Biochemist: The target is the ArnR1-like winged helix-turn-helix domain-containing protein from Candidatus Thermoplasmatota: MARRYRTKVTLYYEILRSVRDRGAAQPTRIMYDVNLPYSKLKEMLEEMVSKGLLAERREGKSVEYSITEEGLRLLVKLEDVLRSLRRLGLQV

The starting binder is a nanobody, numbered sequentially along its chain: EVQLVESGGGQVETGGSLRLSCQASGSTSDIRLMAWFRQRPGKEREFVATILLSDGLTTYGSSVKGRFTISRDNAKSTVYLQMNSLKPEDTAVYYCYALARSLFSWGQGTQVTVSS

In silico complex, binder last:
Amino acid sequence: MARRYRTKVTLYYEILRSVRDRGAAQPTRIMYDVNLPYSKLKEMLEEMVSKGLLAERREGKSVEYSITEEGLRLLVKLEDVLRSLRRLGLQV
Amino acid sequence: EVQLVESGGGQVETGGSLRLSCQASGSTSDIRLMAWFRQRPGKEREFVATILLSDGLTTYGSSVKGRFTISRDNAKSTVYLQMNSLKPEDTAVYYCYALARSLFSWGQGTQVTVSS
Repeated sequence: MARRYRTKVTLYYEILRSVRDRGAAQPTRIMYDVNLPYSKLKEMLEEMVSKGLLAERREGKSVEYSITEEGLRLLVKLEDVLRSLRRLGLQV
Repeated sequence: EVQLVESGGGQVETGGSLRLSCQASGSTSDIRLMAWFRQRPGKEREFVATILLSDGLTTYGSSVKGRFTISRDNAKSTVYLQMNSLKPEDTAVYYCYALARSLFSWGQGTQVTVSS
């Protein structure tokens, strides 16, 4: 079976959608939704927090992520663009 | 801190409509977005709709898009979910959700039952 490759843009979309869809999400739940190794996911989550797309919240011993206003705005734009590109047969 | 109270749930026939309300109280000026989630029998809680309070930007779960509409009344710190063309699979407990910066709150839920 050929290995499926996803662009960074698509991974951003999938992560934003996973977090929105859960309200708040622990890394293990996002890992399941996006099917991404933990080390790669952690790197991307830190990057997305630093860019203001996600917010990190610690509650006791657990960490959760929630979507920010800017993250939701990006998610909406990406959903439209990616849908259009895929309809055109472009790899994303 | 923010408290959320849902109302408007009940029983309705297939094809019918209901309007849910969620009123926020407490530190409501800190709220950035509000949303509806639902938990169908035997299923995990799932996303239904969200709205940004700043400008009204909305997004919907695929199973409800075109049938449900989220809206807001910022003066009343209230969001609504207009549910049209209801189906038995829409039967669920509907939960209100609010995000204030990185802090979030859940309501206690309101039951919606759609009979065939």

Structural biologist: All structures and binding outcomes here are computed rather than measured.

Biochemist: How would p.Ser54Ala/p.Leu57Tyr, in CDR2, change engagement with the target?

Structural biologist: It weakens predicted engagement, so the starting design stays. Binder Ser54 hydrogen-bonds to target Glu69 and Arg73, which alanine cannot do. Tyr57 keeps leucine's contact with target Val76 but loses Arg73, and binder Thr50 comes off target Leu72. Either edit, or both, could be responsible.

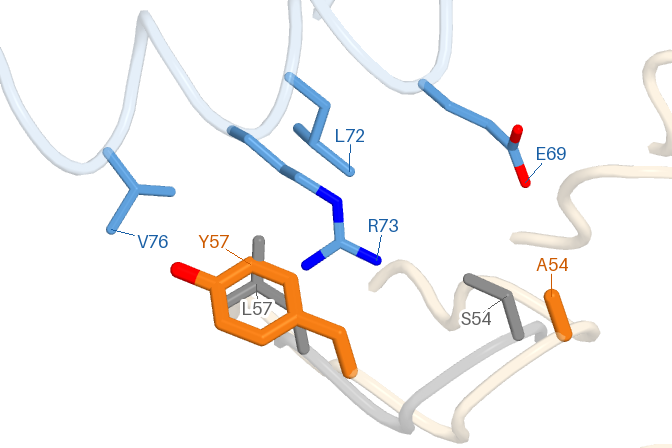
The p.Ser54Ala/p.Leu57Tyr edits, old side chains gray and new ones orange, with target Glu69, Leu72, Arg73 and Val76 in blue. Here and below, any dashes link polar atoms that lie close in one sampled model; the text follows the consensus of the predictions, so the two can differ.

Biochemist: Would the p.Thr59Gln/p.Ser102Arg candidate bind better or worse than the best design so far?

Structural biologist: Neither; it is predicted to bind about the same and is set aside. In CDR2, Gln59 keeps the hydrogen bond to target Arg20, adds one to Glu79 and reaches Val76, but binder Leu57 loses target Arg73 and Val76. These changes may cancel out. In CDR3, Arg102 only grazes the target, as serine does.

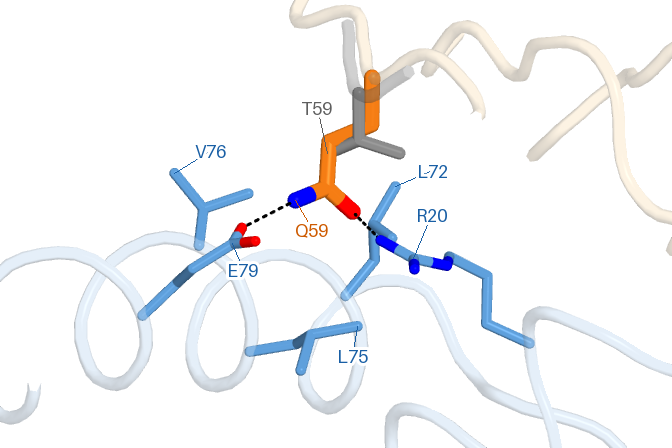
The p.Thr59Gln edit with target Arg20, Val76 and Glu79.

Biochemist: Is binding preserved with p.Leu52His?

Structural biologist: No, predicted binding falls sharply. In CDR2, histidine lies against target Glu69, Leu72 and Arg73, as leucine does, but the binder shifts. Its Leu57 loses target Arg73 and Val76, and its Tyr97 stops resting on target Gly23. A flat, polar ring probably fits this helix less well than a branched hydrocarbon, and leucine stays.

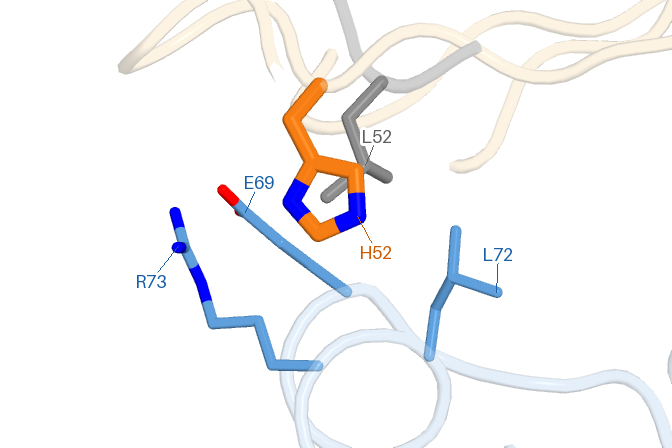
The p.Leu52His edit with target Glu69, Leu72 and Arg73.

Biochemist: What would p.Leu52Phe/p.Leu99Gln do to engagement?

Structural biologist: It greatly weakens modelled engagement and is dropped. Phe52 meets the same target residues as leucine, while Gln99 in CDR3 gains hydrogen bonds to the backbone of target Ile67 and Glu69. Other contacts appear too, but binder Leu57 again loses its packing, and binder Tyr97 loses its hydrogen bond to target Gly23. A ring at 52 may again be the trouble, though I cannot separate the edits.

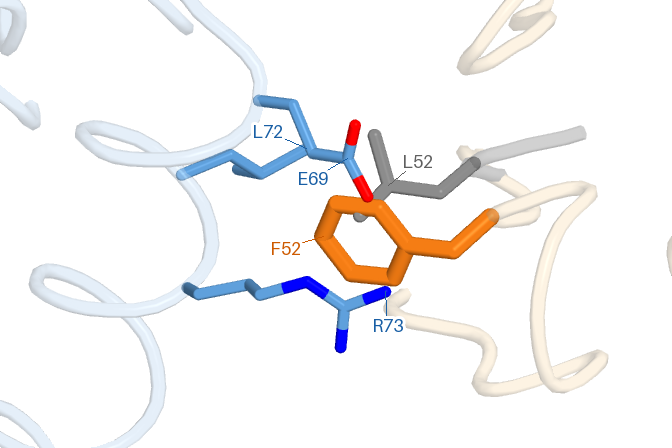
The p.Leu52Phe edit with target Glu69, Leu72 and Arg73.

Biochemist: Would p.Phe104Trp bind better or worse?

Structural biologist: Better, by prediction, and it becomes the best design so far. In CDR3, Phe104 rests on target Ala24 and Arg57. Tryptophan keeps both, spreads over the target's strands at Ala55, Glu56, Glu64, Tyr65 and Ser66, and makes a backbone hydrogen bond to Arg57. The larger ring seems to cover surface that phenylalanine cannot reach. Elsewhere, binder Leu33 meets target Leu72, binder Leu99 meets target Thr68, and binder Tyr97 hydrogen-bonds to target Ser66.

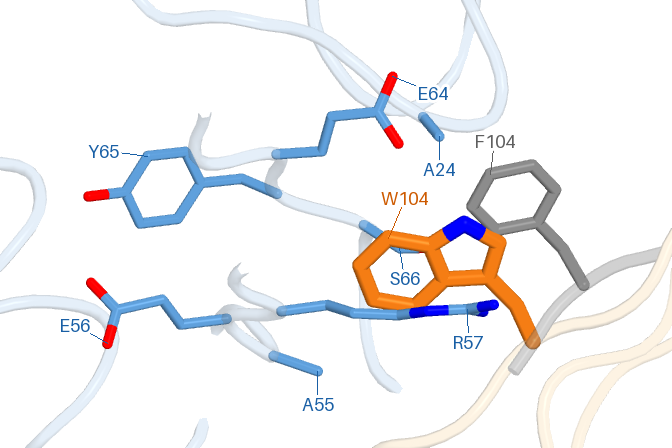
The p.Phe104Trp edit with target Ala24, Ala55, Glu56, Arg57, Glu64, Tyr65 and Ser66.

Biochemist: With Trp104 in place, is binding preserved after p.Leu33Tyr/p.Leu99Met?

Structural biologist: Preserved and improved in the prediction, so both edits carry forward. In CDR1, Leu33 lies against target Leu72; tyrosine also covers Ile67, Thr68 and Glu69 and hydrogen-bonds to the Ile67 backbone. Binder Met99 keeps target Thr68 and adds Ser66. Broader packing where the target's strand leads into its helix plausibly outweighs the losses in CDR2, where Leu52 leaves target Leu72, and Ser54 and Thr59 lose their hydrogen bonds to target Glu69 and Arg20, respectively. Neither edit can be credited alone.

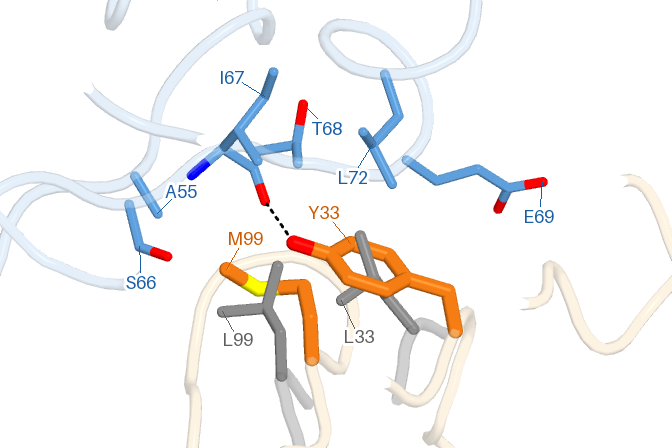
The p.Leu33Tyr/p.Leu99Met edits with target Ser66, Ile67, Thr68, Glu69 and Leu72.

Biochemist: How would p.Trp104Asp change engagement?

Structural biologist: It weakens predicted engagement severely, so tryptophan stays. This candidate cannot be placed reliably on the target, leaving its contacts unknown. Presumably a short, charged side chain cannot replace a broad ring across the strands, and target Glu56 and Glu64 may repel it.

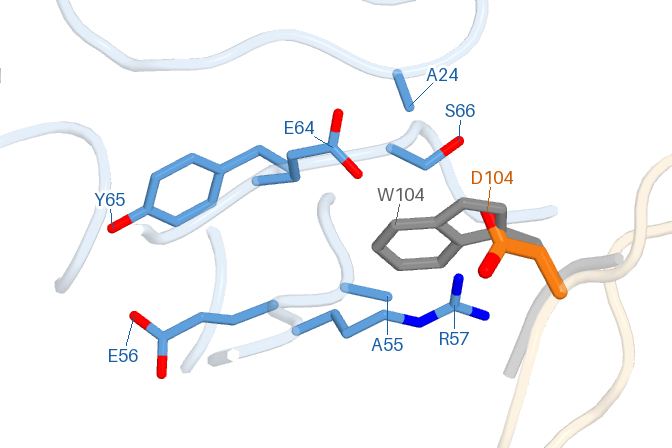
The p.Trp104Asp edit laid onto the earlier design's pose, with target Ala24, Glu56, Arg57, Glu64 and Tyr65.

Biochemist: Would p.Tyr97Phe bind better or worse than the best design so far?

Structural biologist: About the same, as modelled, and tyrosine stays. Without the hydroxyl, this CDR3 residue loses its hydrogen bond to target Ser66 and only brushes Ser66 and Gly23. Binder Met99 also leaves target Thr68. That hydrogen bond appears dispensable.

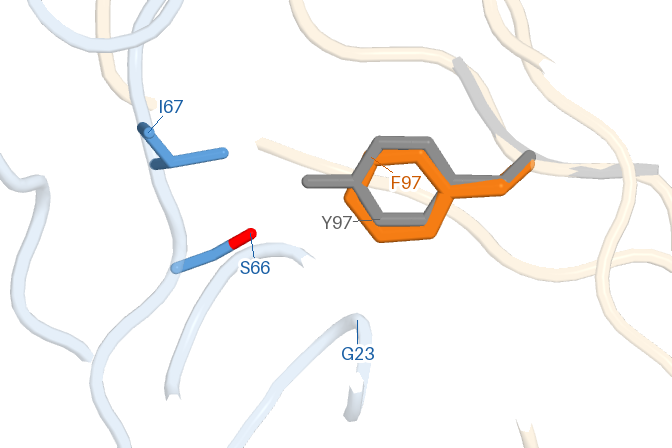
The p.Tyr97Phe edit with target Gly23, Ser66 and Ile67.

Biochemist: Is binding preserved with p.Ser105Tyr?

Structural biologist: Yes, predicted binding is essentially preserved, but the edit is not kept. Ser105 in CDR3 skims target Arg57, and tyrosine finds no lasting partner. Binder Leu52 regains target Leu72, without evident benefit.

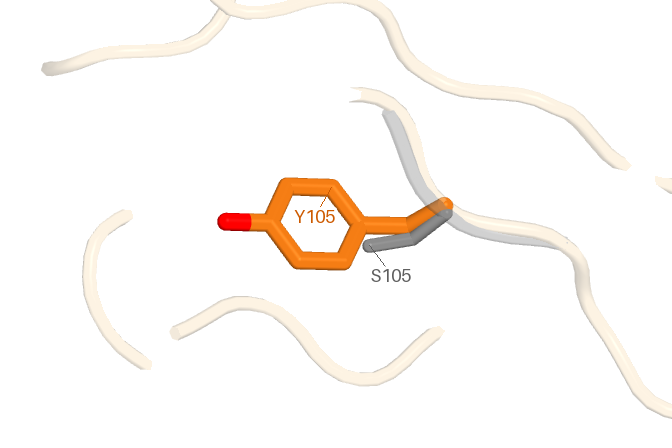
The p.Ser105Tyr edit, with no target residue near enough to draw.

Biochemist: How would p.Leu52Asp/p.Tyr97His affect engagement?

Structural biologist: Computed engagement is far weaker, and both edits are dropped. Beforehand, binder Leu52 leans on target Arg73 and binder Tyr97 hydrogen-bonds to target Ser66; afterwards, no dependable arrangement emerges. Given the other edits at 52, I suspect the loss of leucine's nonpolar packing, but His97 may contribute.

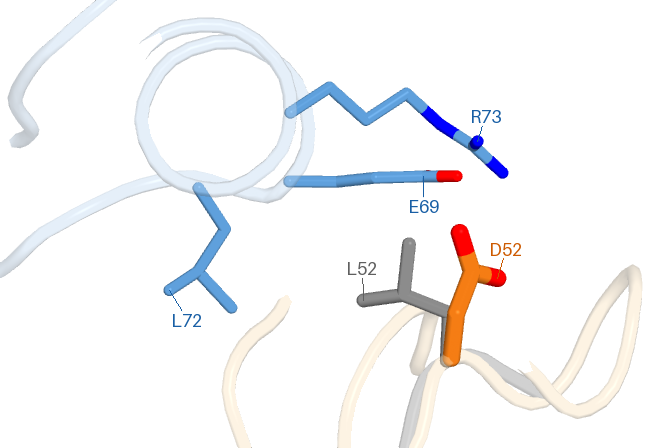
The p.Leu52Asp edit laid onto the earlier design's pose, with target Glu69, Leu72 and Arg73.

Biochemist: Would the p.Leu53Met/p.Ser102Thr candidate bind better or worse?

Structural biologist: Neither, according to the prediction, so it is set aside. Position 53 in CDR2 has no consistent target contact with either side chain. Binder Thr102 sits more firmly on target Ala55 than serine does, apparently too small a gain to matter.

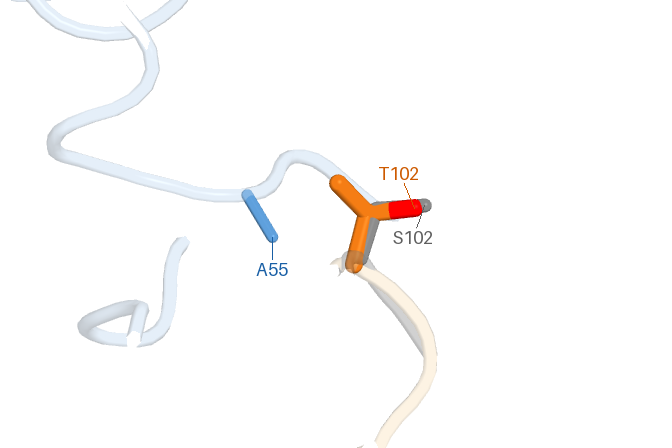
The p.Ser102Thr edit with target Ala55.

Biochemist: Does p.Asp55Gly preserve binding?

Structural biologist: Yes, modelled binding essentially holds, though aspartate stays. The salt bridge from this CDR2 residue to target Arg73 disappears, and binder Ser54 switches to a backbone hydrogen bond with that arginine. Binder Leu52 and Leu57 settle onto target Leu72 and Val76, respectively, which may compensate.

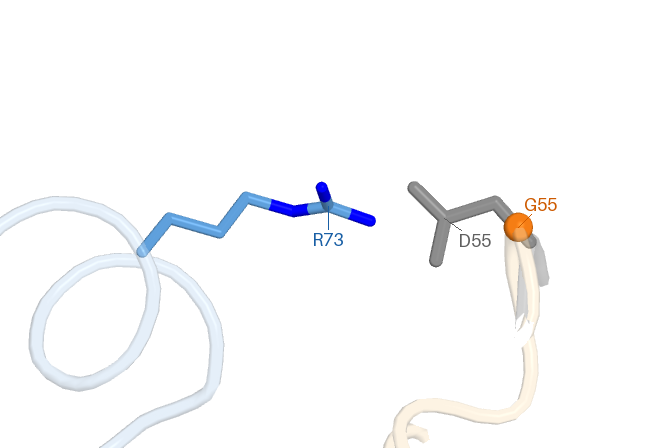
The p.Asp55Gly edit with target Arg73.

Biochemist: What would p.Leu57Val do to engagement?

Structural biologist: It leaves predicted engagement about unchanged and is not adopted. In the best design so far, binder Leu57 only grazes target Arg73, so little seems lost when the shorter valine falls out of contact.

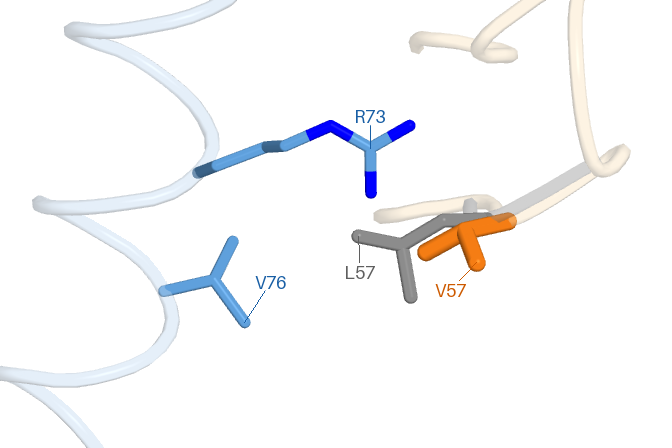
The p.Leu57Val edit with target Arg73 and Val76.

Biochemist: Would p.Thr28Val/p.Tyr33Phe, in CDR1, bind better or worse?

Structural biologist: It is expected to bind about the same, and neither edit is kept. Binder position 28 has no stable target contact either way. Phe33 loses the hydrogen bond to the target's Ile67 backbone but still covers Ile67, Thr68, Glu69 and Leu72, while binder Met99 slips off target Thr68. This suggests that the ring at 33 matters more than its hydroxyl.

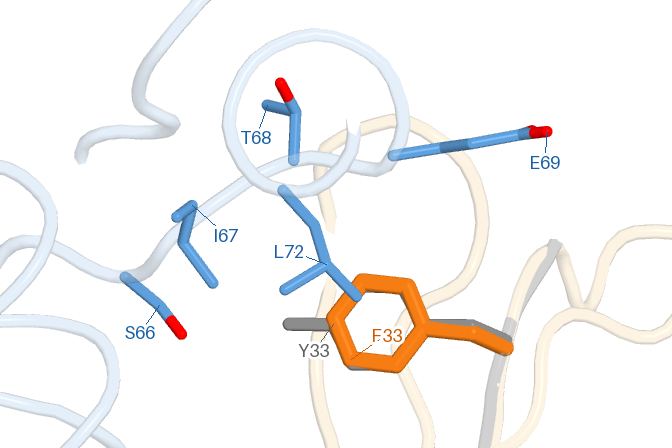
The p.Tyr33Phe edit with target Ile67, Thr68, Glu69 and Leu72.

Biochemist: Is binding preserved with p.Leu103Tyr?

Structural biologist: Yes, essentially preserved in the prediction, and leucine stays. Leu103 in CDR3 has no regular partner on the target, and tyrosine only just reaches target Ala55, so the added ring appears to have little to do.

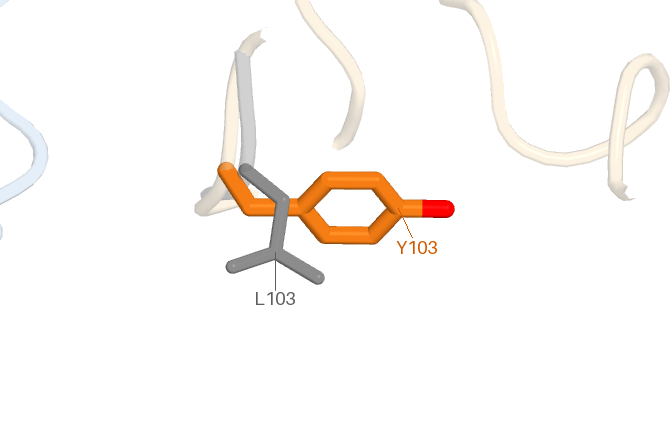
The p.Leu103Tyr edit, with no target residue near enough to draw.

Biochemist: How would p.Ser54Gly change engagement?

Structural biologist: Computed engagement is much the same, and serine is retained. Glycine gives up the hydrogen bond to target Arg73 and makes no replacement. The contacts don't explain why this costs so little, though hydrogen bonds that compete with water often add little.

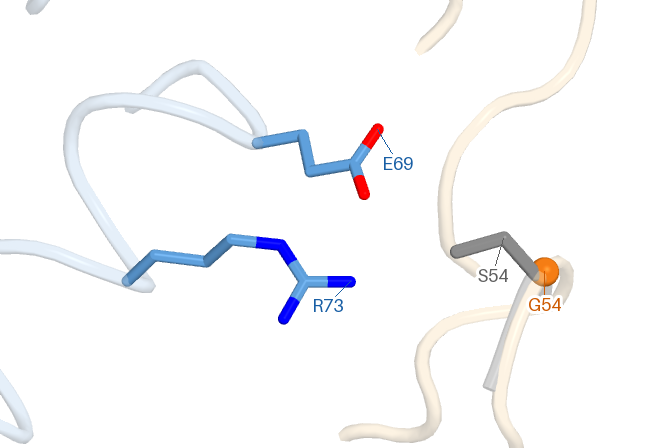
The p.Ser54Gly edit with target Glu69 and Arg73.

Biochemist: Would p.Ser102Gly bind better or worse?

Structural biologist: Neither, as predicted, so it is not kept. Serine and glycine both merely brush target Ala55, suggesting that this CDR3 side chain contributes little.

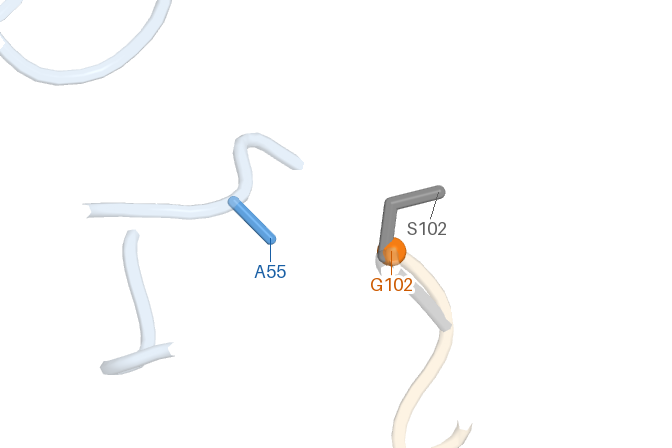
The p.Ser102Gly edit with target Ala55.

Biochemist: Is binding preserved with p.Ser102Asn?

Structural biologist: Yes, predicted binding is essentially preserved, and serine stays. Asparagine makes the same glancing contact with target Ala55, consistent with a tolerant position at the rim of the interface.

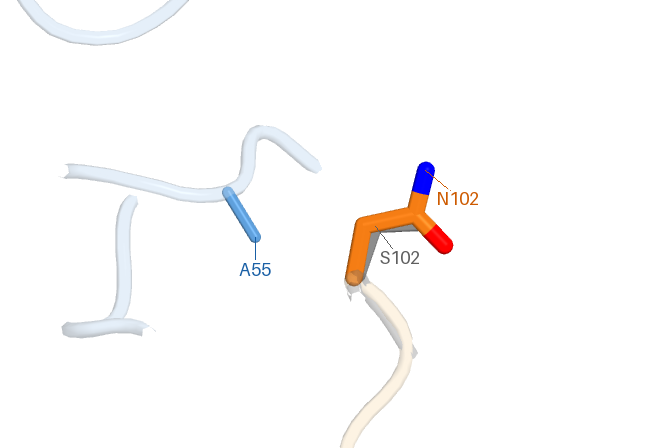
The p.Ser102Asn edit with target Ala55.

Biochemist: Which design is best overall?

Structural biologist: The one carrying p.Leu33Tyr/p.Leu99Met/p.Phe104Trp, which has a confidently modelled interface and is predicted to bind better than the start: EVQLVESGGGQVETGGSLRLSCQASGSTSDIRYMAWFRQRPGKEREFVATILLSDGLTTYGSSVKGRFTISRDNAKSTVYLQMNSLKPEDTAVYYCYAMARSLWSWGQGTQVTVSS

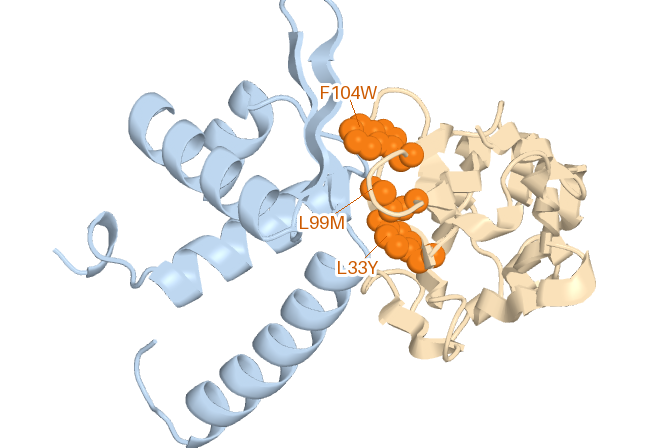
The whole final complex, target pale blue and binder pale orange, with the p.Leu33Tyr/p.Leu99Met/p.Phe104Trp side chains as orange spheres.

Biochemist: What does this target want from a binder?

Structural biologist: The predictions favor broad, well-fitted packing. Tryptophan at binder position 104, spread over the target's strands around Arg57 and Tyr65, is the clearest case. They also favor an aromatic ring at 33, tyrosine or phenylalanine, together with methionine at 99, covering target Ser66 through Glu69 and Leu72. Binder position 52 does best as leucine, against the target helix at Arg73. In the framework, Phe37, Phe47 and Trp106 cover target Arg20 through Gly23, and binder Glu44 forms salt bridges with target Arg22 and Arg29, but no candidate tests their importance.

The hydroxyls at binder positions 33, 54 and 97 and the salt bridge from 55 each appear dispensable, and the edits at peripheral positions 102, 103 and 105 bring no predicted gain. The predictions argue against aspartate at 104 and histidine at 52. Phenylalanine or aspartate at 52 also looks risky, although each appears only alongside another edit, and alanine at 54 combined with tyrosine at 57 is disfavored.